Minibinder design against a Toprim domain-containing protein from Zophobas morio

The binder covers a target surface made of a helix, the strands beside it and nearby loops, where hydrophobic side chains lie among charged ones. It is a 67-residue minibinder with two helices joined by a loop. All structures and binding effects described here are predicted by computer, with none measured at the bench.

Target sequence: MKFQEIILVEGKGDVERIKQAFPNDEIDFLISHGLGFNEKLLELCRQANESRGLIVFTDPDGPGNKIREKVNEYLNFKCKNAFIDKKKIVDHGKIGVAEAELVDIVEAIKNAVTFEGNNGETIS

Starting binder sequence: MEKPMTKKELEQRLKNILEAAAHMYEAHFKANGGKPDPDEARGIIRVAIDSAKRAKKKYKEQQEAAQ

Backbone model:
């Protein structure tokens, strides 16, 4: 089945893990390569969000959160955001998307909402 | 909200889509040592194609609504 939204991740490991979580779905990705981002990546993200919708699914760490913030600001907070459960992050070491349990990835993506919608406000 | 996109604006938007895609493809190609990853390449290309299709569709709909 073809997934509607484009998913922004930081690296190839994240792509491989998400594909394992959705083995029967065709998903298209944009990759920021961790700390690397530029105006052209942001513009591509804007185009993706306008055409198919964008889910930002970066790692729950400093660099990943900076990318998420930059993309959300560029898109006026109108893109969806997926988050890994904070409790699993604290358990240990550094847990990014590539290391997350498959069920948690599925839940994060299925529950993705706009940043404003995540605060209890949904724009119709 | 109601100002329709001109044909010149559509063409510039299509050009911007292609330039962003080409730039990101080149960056990913270089980052992967001259061997682009198929998933990265496909994502960039699909975004560009879908964005171009949507922009053209919106332009056509706006032209019909304006007339």
């Amino acid at each position: 089945m073809k997934f509607q939204e484009i998913i922004l991740v930081e690296g190839k490991g994240d792509v491989e893990r998400i594909k394992q979580a959705f083995p029967n779905d065709e998903i298209d990705f944009l990759i920021s390569h961790g700390l690397g981002f530029n105006e052209k990546l942001l513009e591509l993200c804007r185009q993706a969000n306008e055409s198919r919708g964008l889910i930002v699914f970066t790692d729950p760490d400093g660099p990943g959160n900076k990318i998420r913030e930059k993309v959300n600001e560029y898109l006026n907070f109108k893109c969806k955001n997926a988050f890994i459960d904070k409790k699993k992050i604290v358990d240990h070491g550094k847990i990014g998307v590539a290391e997350a349990e498959l069920v948690d990835i599925v839940e994060a993506i299925k529950n993705a909402v706009t940043f404003e919608g995540n605060n209890g406000e949904t724009i119709s | 909200m109601e100002k329709p996109m001109t044909k010149k604006e559509l063409e510039q938007r299509l050009k911007n889509i292609l330039e962003a895609a080409a730039h990101m493809y080149e960056a990913h190609f270089k980052a992967n040592g001259g061997k682009p990853d198929p998933d990265e390449a496909r994502g960039i290309i699909r975004v560009a194609i879908d964005s171009a299709k949507r922009a053209k569709k919106k332009y056509k709909e706006q032209q019909e609504a304006a007339q």

The first trial changes the binder's methionine 24 and aspartate 50 to alanine. Met24, in the first helix, rests against target Lys40, Leu41 and Leu44; Asp50, in the second, forms a salt bridge with target Arg52. Upon these changes, the complex is predicted to form about as readily, and the starting design is kept. The binder sits differently, however, with Ala24 against target Phe83 and Ala50 against target Phe77, so the tie does not show that the old side chains are dispensable at the original site.

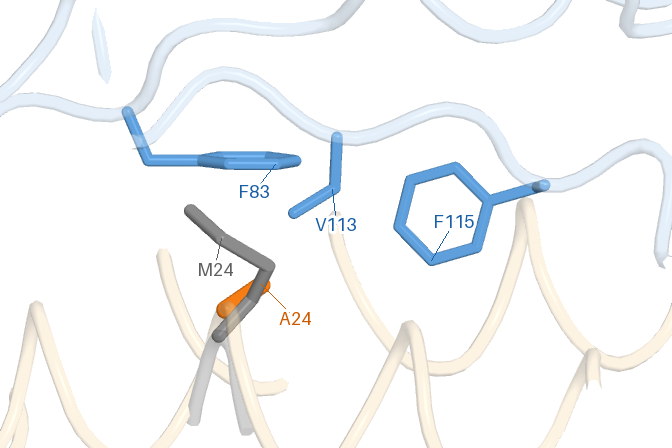
Methionine 24 to alanine near target Phe83, Val113 and Phe115, with the old binder laid onto the new pose; close-ups show the old side chain gray, the new one orange and target residues blue. Only one of the repeated predictions is pictured each time, with dashes for its possible hydrogen bonds; the discussion ignores those that don't recur across predictions.

The next trial changes arginine 13 to tyrosine, histidine 23 to asparagine and isoleucine 44 to leucine. Arg13 pairs with target Glu50, His23 touches target Lys40, and Ile44 touches target Leu44. The predicted effect on binding is unfavorable. The variant cannot be placed reliably, and the loss cannot be assigned to any one change.

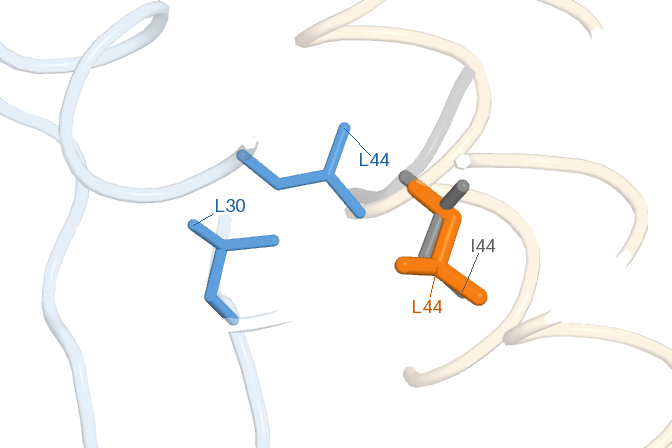
Isoleucine 44 to leucine, with target Leu30 and Leu44.

Another trial changes aspartate 37 to glutamate and glutamate 40 to lysine. Asp37, in the loop, lies against target Lys12, while Glu40 contacts target Ile31 and hydrogen-bonds to target His33. Computationally, this variant binds far less favorably than the best design so far. No dependable pose emerges. Reversing a charge near target Lys12 and His33 is a plausible cause, though the longer acid at 37 may contribute.

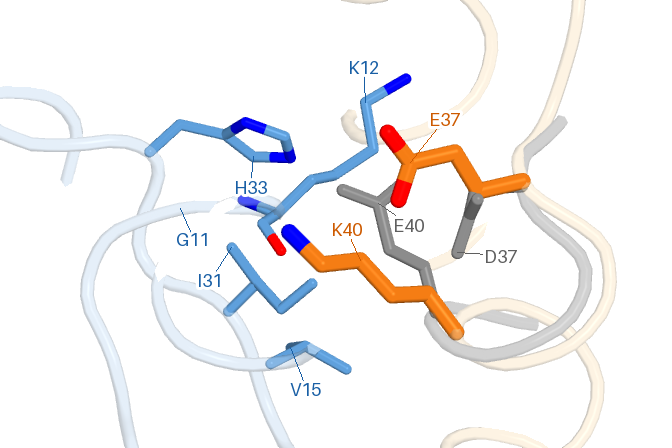
Glutamate 40 to lysine and aspartate 37 to glutamate, laid onto the earlier pose, with target Lys12, Val15, Ile31 and His33.

Next come methionine 24 to phenylalanine, arginine 46 to tyrosine and aspartate 50 to glutamate. Met24 covers target Leu41 and Leu44, Arg46 forms salt bridges with target Glu26 and Asp28, and Asp50 pairs with target Arg52. The combination is expected to weaken binding. Its placement is uncertain, but tyrosine cannot replace the salt bridges of Arg46, and a rigid ring may fit less easily than flexible methionine.

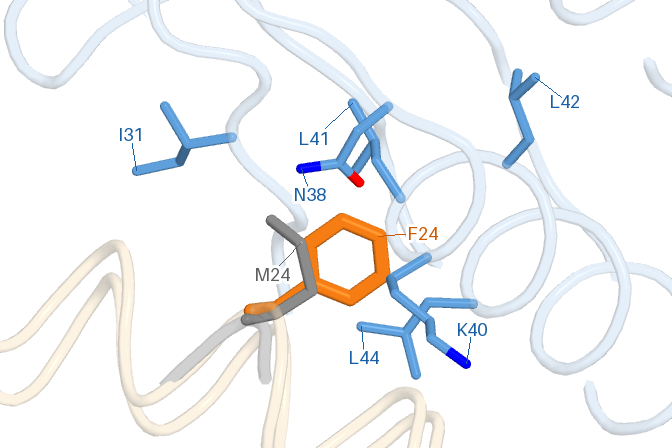
Methionine 24 to phenylalanine, laid onto the earlier pose, with target Lys40, Leu41 and Leu44.

The following trial changes isoleucine 17 to valine, alanine 20 to tryptophan and lysine 58 to histidine. Ile17 leans on target Gln47, Ala20 grazes target Lys40, Glu43, Leu44 and Gln47, and Lys58 just reaches target Glu50. The prediction flags this variant as probably looser than the best design so far. It finds no settled position, perhaps because tryptophan is too large for a site so close to the target helix.

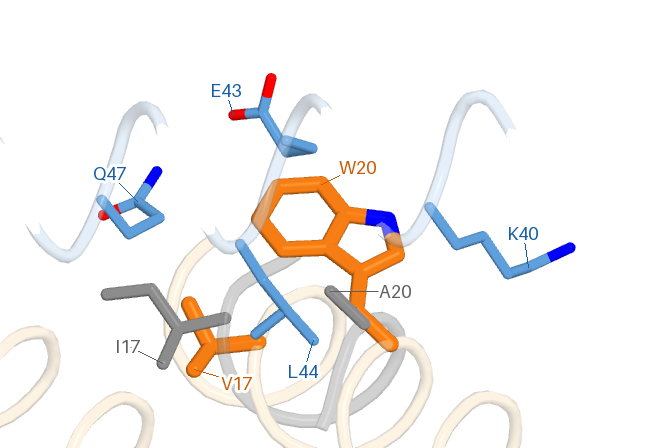
Alanine 20 to tryptophan and isoleucine 17 to valine, with target Lys40, Glu43, Leu44 and Gln47.

Arginine 13 and glutamate 40 then both change to asparagine. Arg13 pairs with target Glu50, and Glu40 touches target Ile31 and His33. Carrying these changes, the binder is about unchanged in predicted binding, and they are not kept. Asn13 has no lasting contact, and Asn40 retains only target Ile31. Neither the salt bridge nor the hydrogen bond to target His33 appears essential.

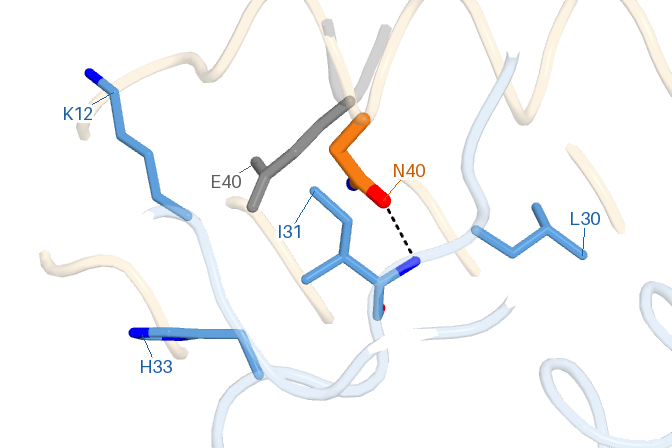
Glutamate 40 to asparagine, with target Lys12, Leu30, Ile31 and His33.

The next trial changes arginine 42 to isoleucine and arginine 46 to tyrosine. Both arginines pair with target Asp28; Arg42 also hydrogen-bonds to the backbone of target Ile27, and Arg46 reaches target Glu26. Upon these changes, the complex is predicted to form far less readily. No trustworthy pose remains, likely because this acidic patch loses its positive partners.

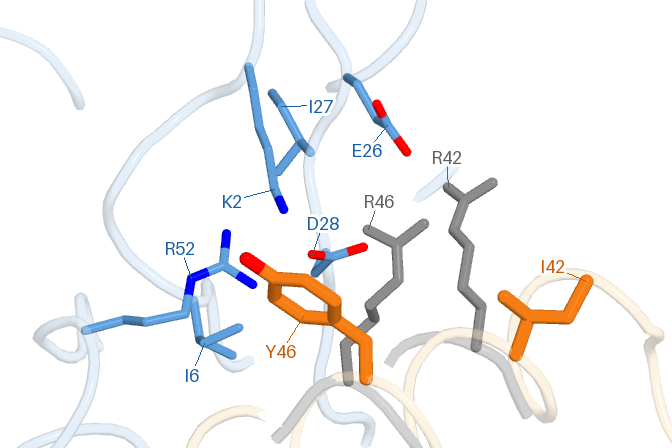
Arginine 46 to tyrosine and arginine 42 to isoleucine, laid onto the earlier pose, with target Glu26, Ile27 and Asp28.

A single change follows, alanine 31 to isoleucine, in the first helix, where the alanine has no regular contact with the target. The predicted effect is favorable, and this becomes the best design so far. Ile31 reaches target His33 and Leu35, and the binder's His28 now touches target Ile31. The larger hydrophobic side chain probably covers loop surface that alanine leaves open, outweighing the salt bridges that Arg46 loses to target Glu26 and Asp28.

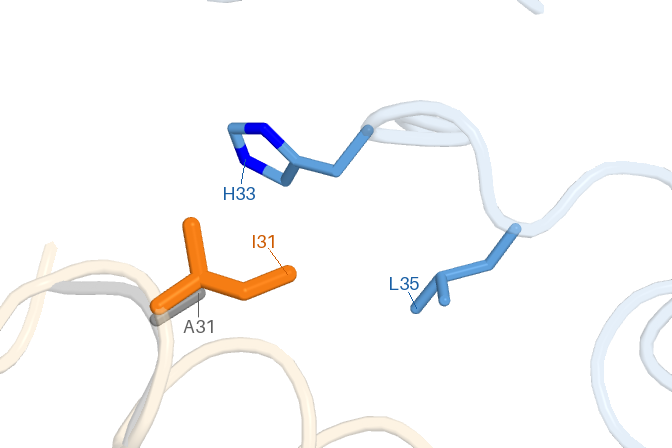
Alanine 31 to isoleucine, with target His33 and Leu35.

On this new background, a trial changes methionine 24 to tyrosine, valine 47 to isoleucine and aspartate 50 to alanine. Met24 contacts target Lys40, Leu41 and Leu44, Val47 nestles among target Ile6, Leu30, Leu44, Gln47 and Ala48, and Asp50 pairs with target Arg52. Computationally, the variant binds far less favorably than the best design so far. Its pose is unresolved. Added bulk at 24 or 47 may crowd the hydrophobic center, though neither is tested alone.

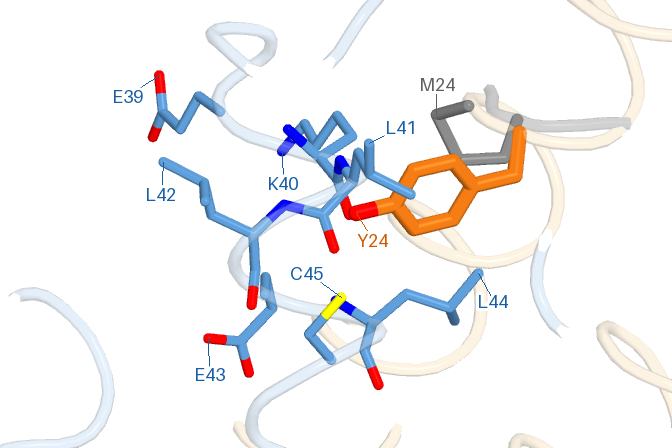
Methionine 24 to tyrosine, laid onto the earlier pose, with target Lys40, Leu41, Glu43 and Leu44.

Next, alanine 20 changes to glutamate and isoleucine 31 to alanine. Ala20 now rests on target Glu43, and Ile31 on target His33 and Leu35. The pair is expected to weaken binding greatly. Glu20 only brushes target Lys40, Glu43 and Gln47, and Ala31 loses the loop. Arg46 regains its salt bridges, but Ile17 leaves target Gln47, and His23 and His28 lose hydrogen bonds to target Asn38 and the backbone of target Ile31. Repulsion from target Glu43 probably adds to the cost of removing the isoleucine.

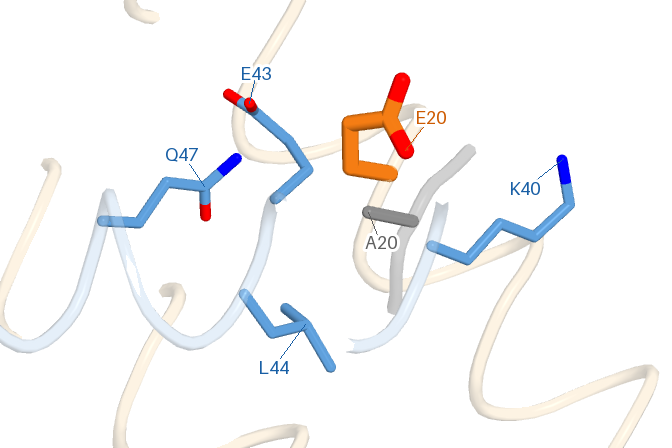
Alanine 20 to glutamate, with target Lys40, Glu43, Leu44 and Gln47.

Another trial changes only aspartate 50 to methionine, at the salt bridge with target Arg52. The prediction flags it as probably much looser than the best design so far. The binder has no reliable placement, which suggests that a long nonpolar side chain fits poorly beside target Ser51 and Arg52.

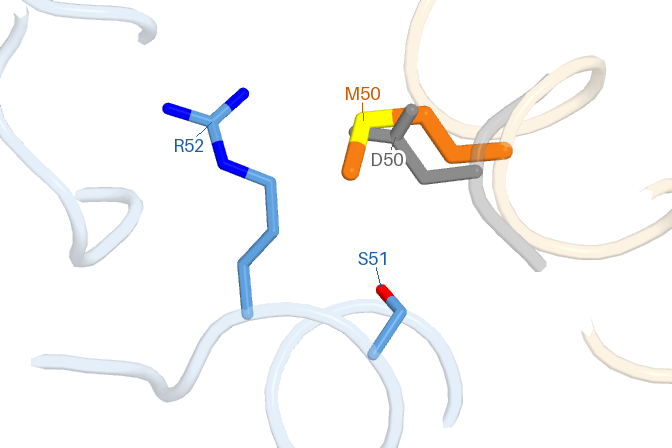
Aspartate 50 to methionine, laid onto the earlier pose, with target Ser51 and Arg52.

Then come aspartate 37 to arginine and arginine 54 to methionine. Asp37 now forms a salt bridge with target Lys12; Arg54 lies along target Glu50 and Ser51 and hydrogen-bonds to the backbone of the former. Carrying both, the binder is impaired in predicted binding. Arg37 puts a positive charge beside target Lys12, and Met54 keeps the packing without the hydrogen bond, so either could be responsible. Lys58 gains a salt bridge to target Glu50, while Arg42 loses its own to target Asp28.

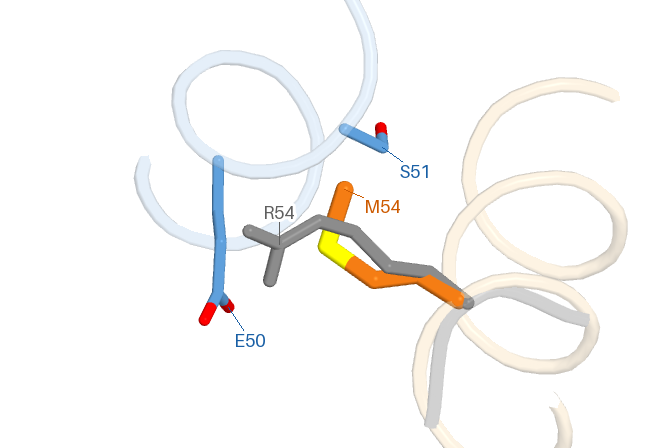
Arginine 54 to methionine, with target Glu50 and Ser51.

The next trial changes isoleucine 49 to threonine, at a second-helix position with no persistent target contact. Upon this change, the complex is predicted to form about as readily, and isoleucine stays. Thr49 is also out of contact, which probably explains the tie. Arg46 recovers its salt bridges to target Glu26 and Asp28 without evident benefit.

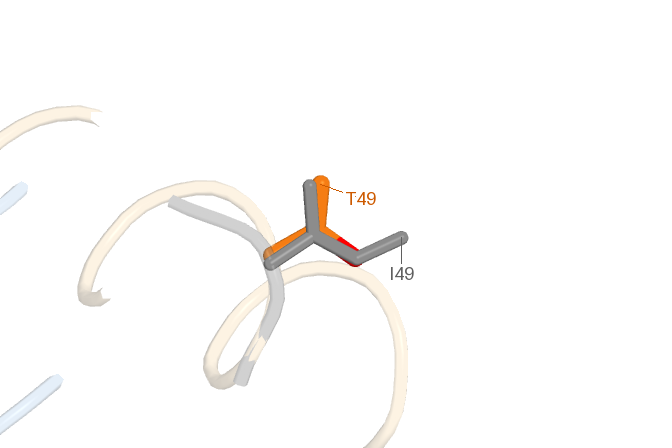
Isoleucine 49 to threonine, with no target residue close enough to draw.

Arginine 13 to valine and isoleucine 17 to arginine follow. Arg13 now only skims target Glu50, while Ile17 lies against target Gln47. The predicted effect is strongly unfavorable, and the binder cannot be positioned with confidence. Since Arg13 has already proved replaceable in the models, the likelier cause is a long positive side chain at 17, near target Arg46.

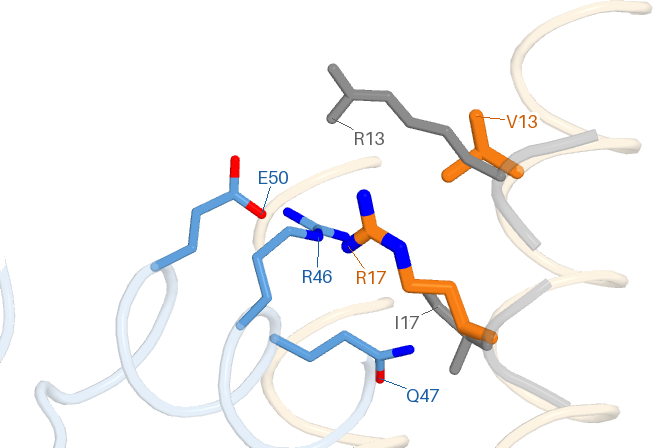
Isoleucine 17 to arginine and arginine 13 to valine, with target Arg46, Gln47 and Glu50.

Another trial changes arginine 13 to glutamate, alanine 20 to threonine and aspartate 50 to serine. Arg13 is marginally in contact with target Glu50, Ala20 touches target Glu43, and Asp50 pairs with target Arg52. Computationally, this variant binds far more favorably and becomes the best design so far. Glu13 forms a salt bridge with target Arg46, Thr20 fits against target Glu43, Leu44 and Gln47, and Ser50 hydrogen-bonds to target Ser51 while still touching target Arg52. Asn16 gains a hydrogen bond to target Glu43 and the binder's Arg46 regains its salt bridges, although Ile44 eases away from target Leu44. All the changes plausibly help, and none can be singled out. The salt bridge at 50 appears unnecessary, so methionine's earlier cost more likely reflects its size or nonpolar character.

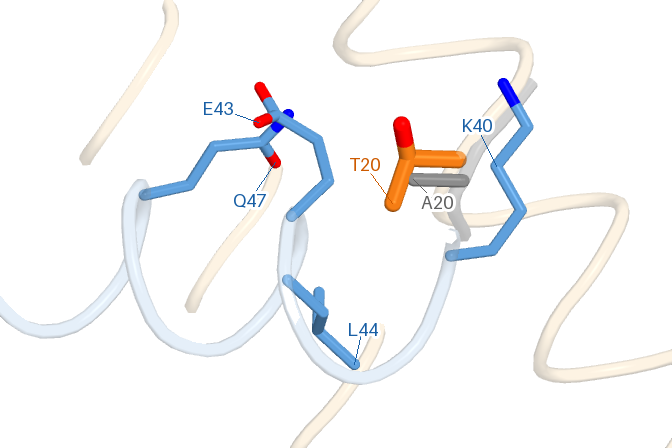
Alanine 20 to threonine, with target Lys40, Glu43, Leu44 and Gln47.

From that design, isoleucine 44 changes to phenylalanine and serine 50 to threonine. Ile44 lightly touches target Leu30 and Leu44, and Ser50 contacts target Ser51 and Arg52. These changes are expected to weaken binding greatly. Phe44 meets target Lys40 and Leu44, but the binder shifts and Thr50 falls out of contact. His23 and His28 lose their hydrogen bonds, and Arg46 no longer lies against target Asp28. The ring may wedge the binder out of place, although threonine's extra methyl group could also matter.

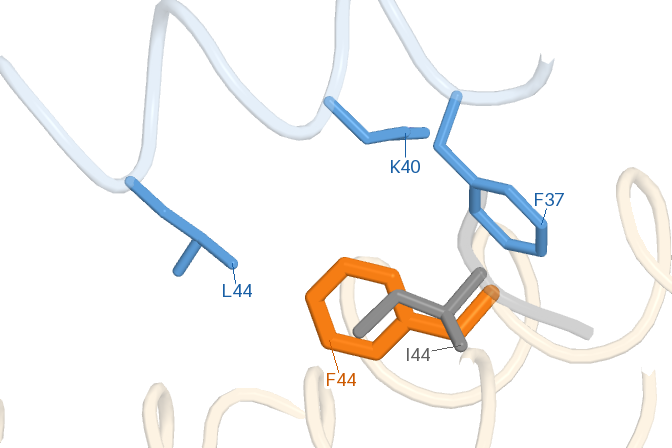
Isoleucine 44 to phenylalanine, with the old binder laid onto the new pose and target Phe37, Lys40 and Leu44.

The next trial changes proline 36 to alanine in the loop and lysine 56 to isoleucine in the second helix. Neither old residue keeps contact with the target. The prediction flags this variant as probably tighter, making it the best design so far. The new residues also stay clear of the target, and Ser50 loses its hydrogen bond to target Ser51, so the contacts do not explain the gain.

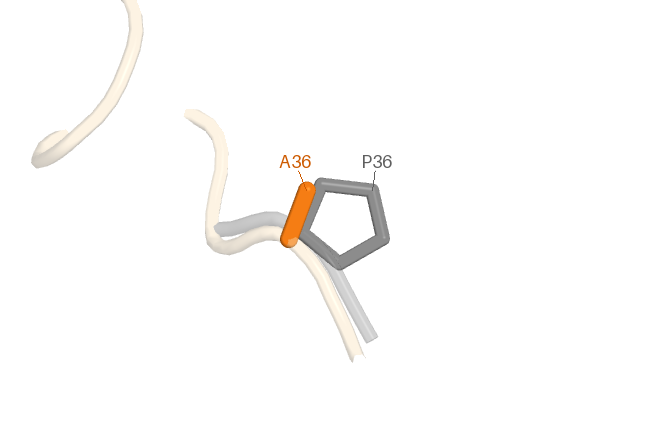
Proline 36 to alanine, with no target residue close enough to draw.

This variant is the best overall, with a confidently modelled interface and far better predicted binding than the start. It carries Glu13, Thr20, Ile31, Ala36, Ser50 and Ile56.

Final binder sequence: MEKPMTKKELEQELKNILETAAHMYEAHFKINGGKADPDEARGIIRVAISSAKRAIKKYKEQQEAAQ

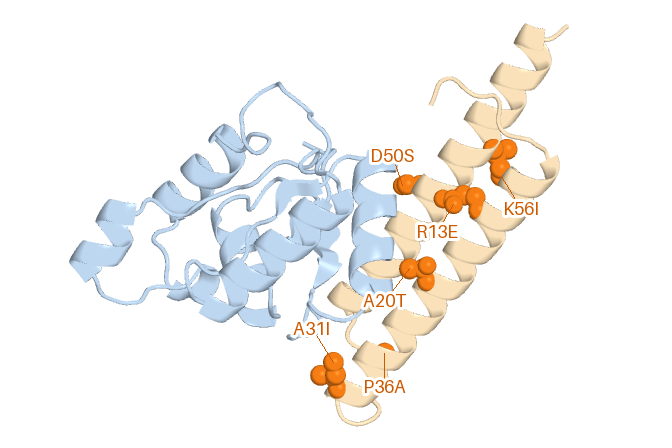
The whole final complex, with the target pale blue, the binder pale orange and side chains that differ from the start as orange spheres.

The predictions favor a hydrophobic center of moderate bulk: binder Met24 over target Leu41 and Leu44, Val47 among target Ile6, Leu30 and Leu44, and Ile31 extending the coverage to target His33 and Leu35. They favor small polar side chains at binder positions 20 and 50, threonine against the target helix and serine beside target Arg52.

Around that center, they favor complementary charges: binder Glu13 for target Arg46, Asp37 and Asp39 for target Lys12 and Lys19, Arg42 and Arg46 for target Asp28, and Arg54 for target Glu50. They disfavor methionine at binder position 50. Aromatic rings at 20, 24, 44 or 46, an acid at 20, positive charges at 17, 37 or 40, and removal of the arginines at 42 and 46 also look worth avoiding, though each was tried only alongside other changes.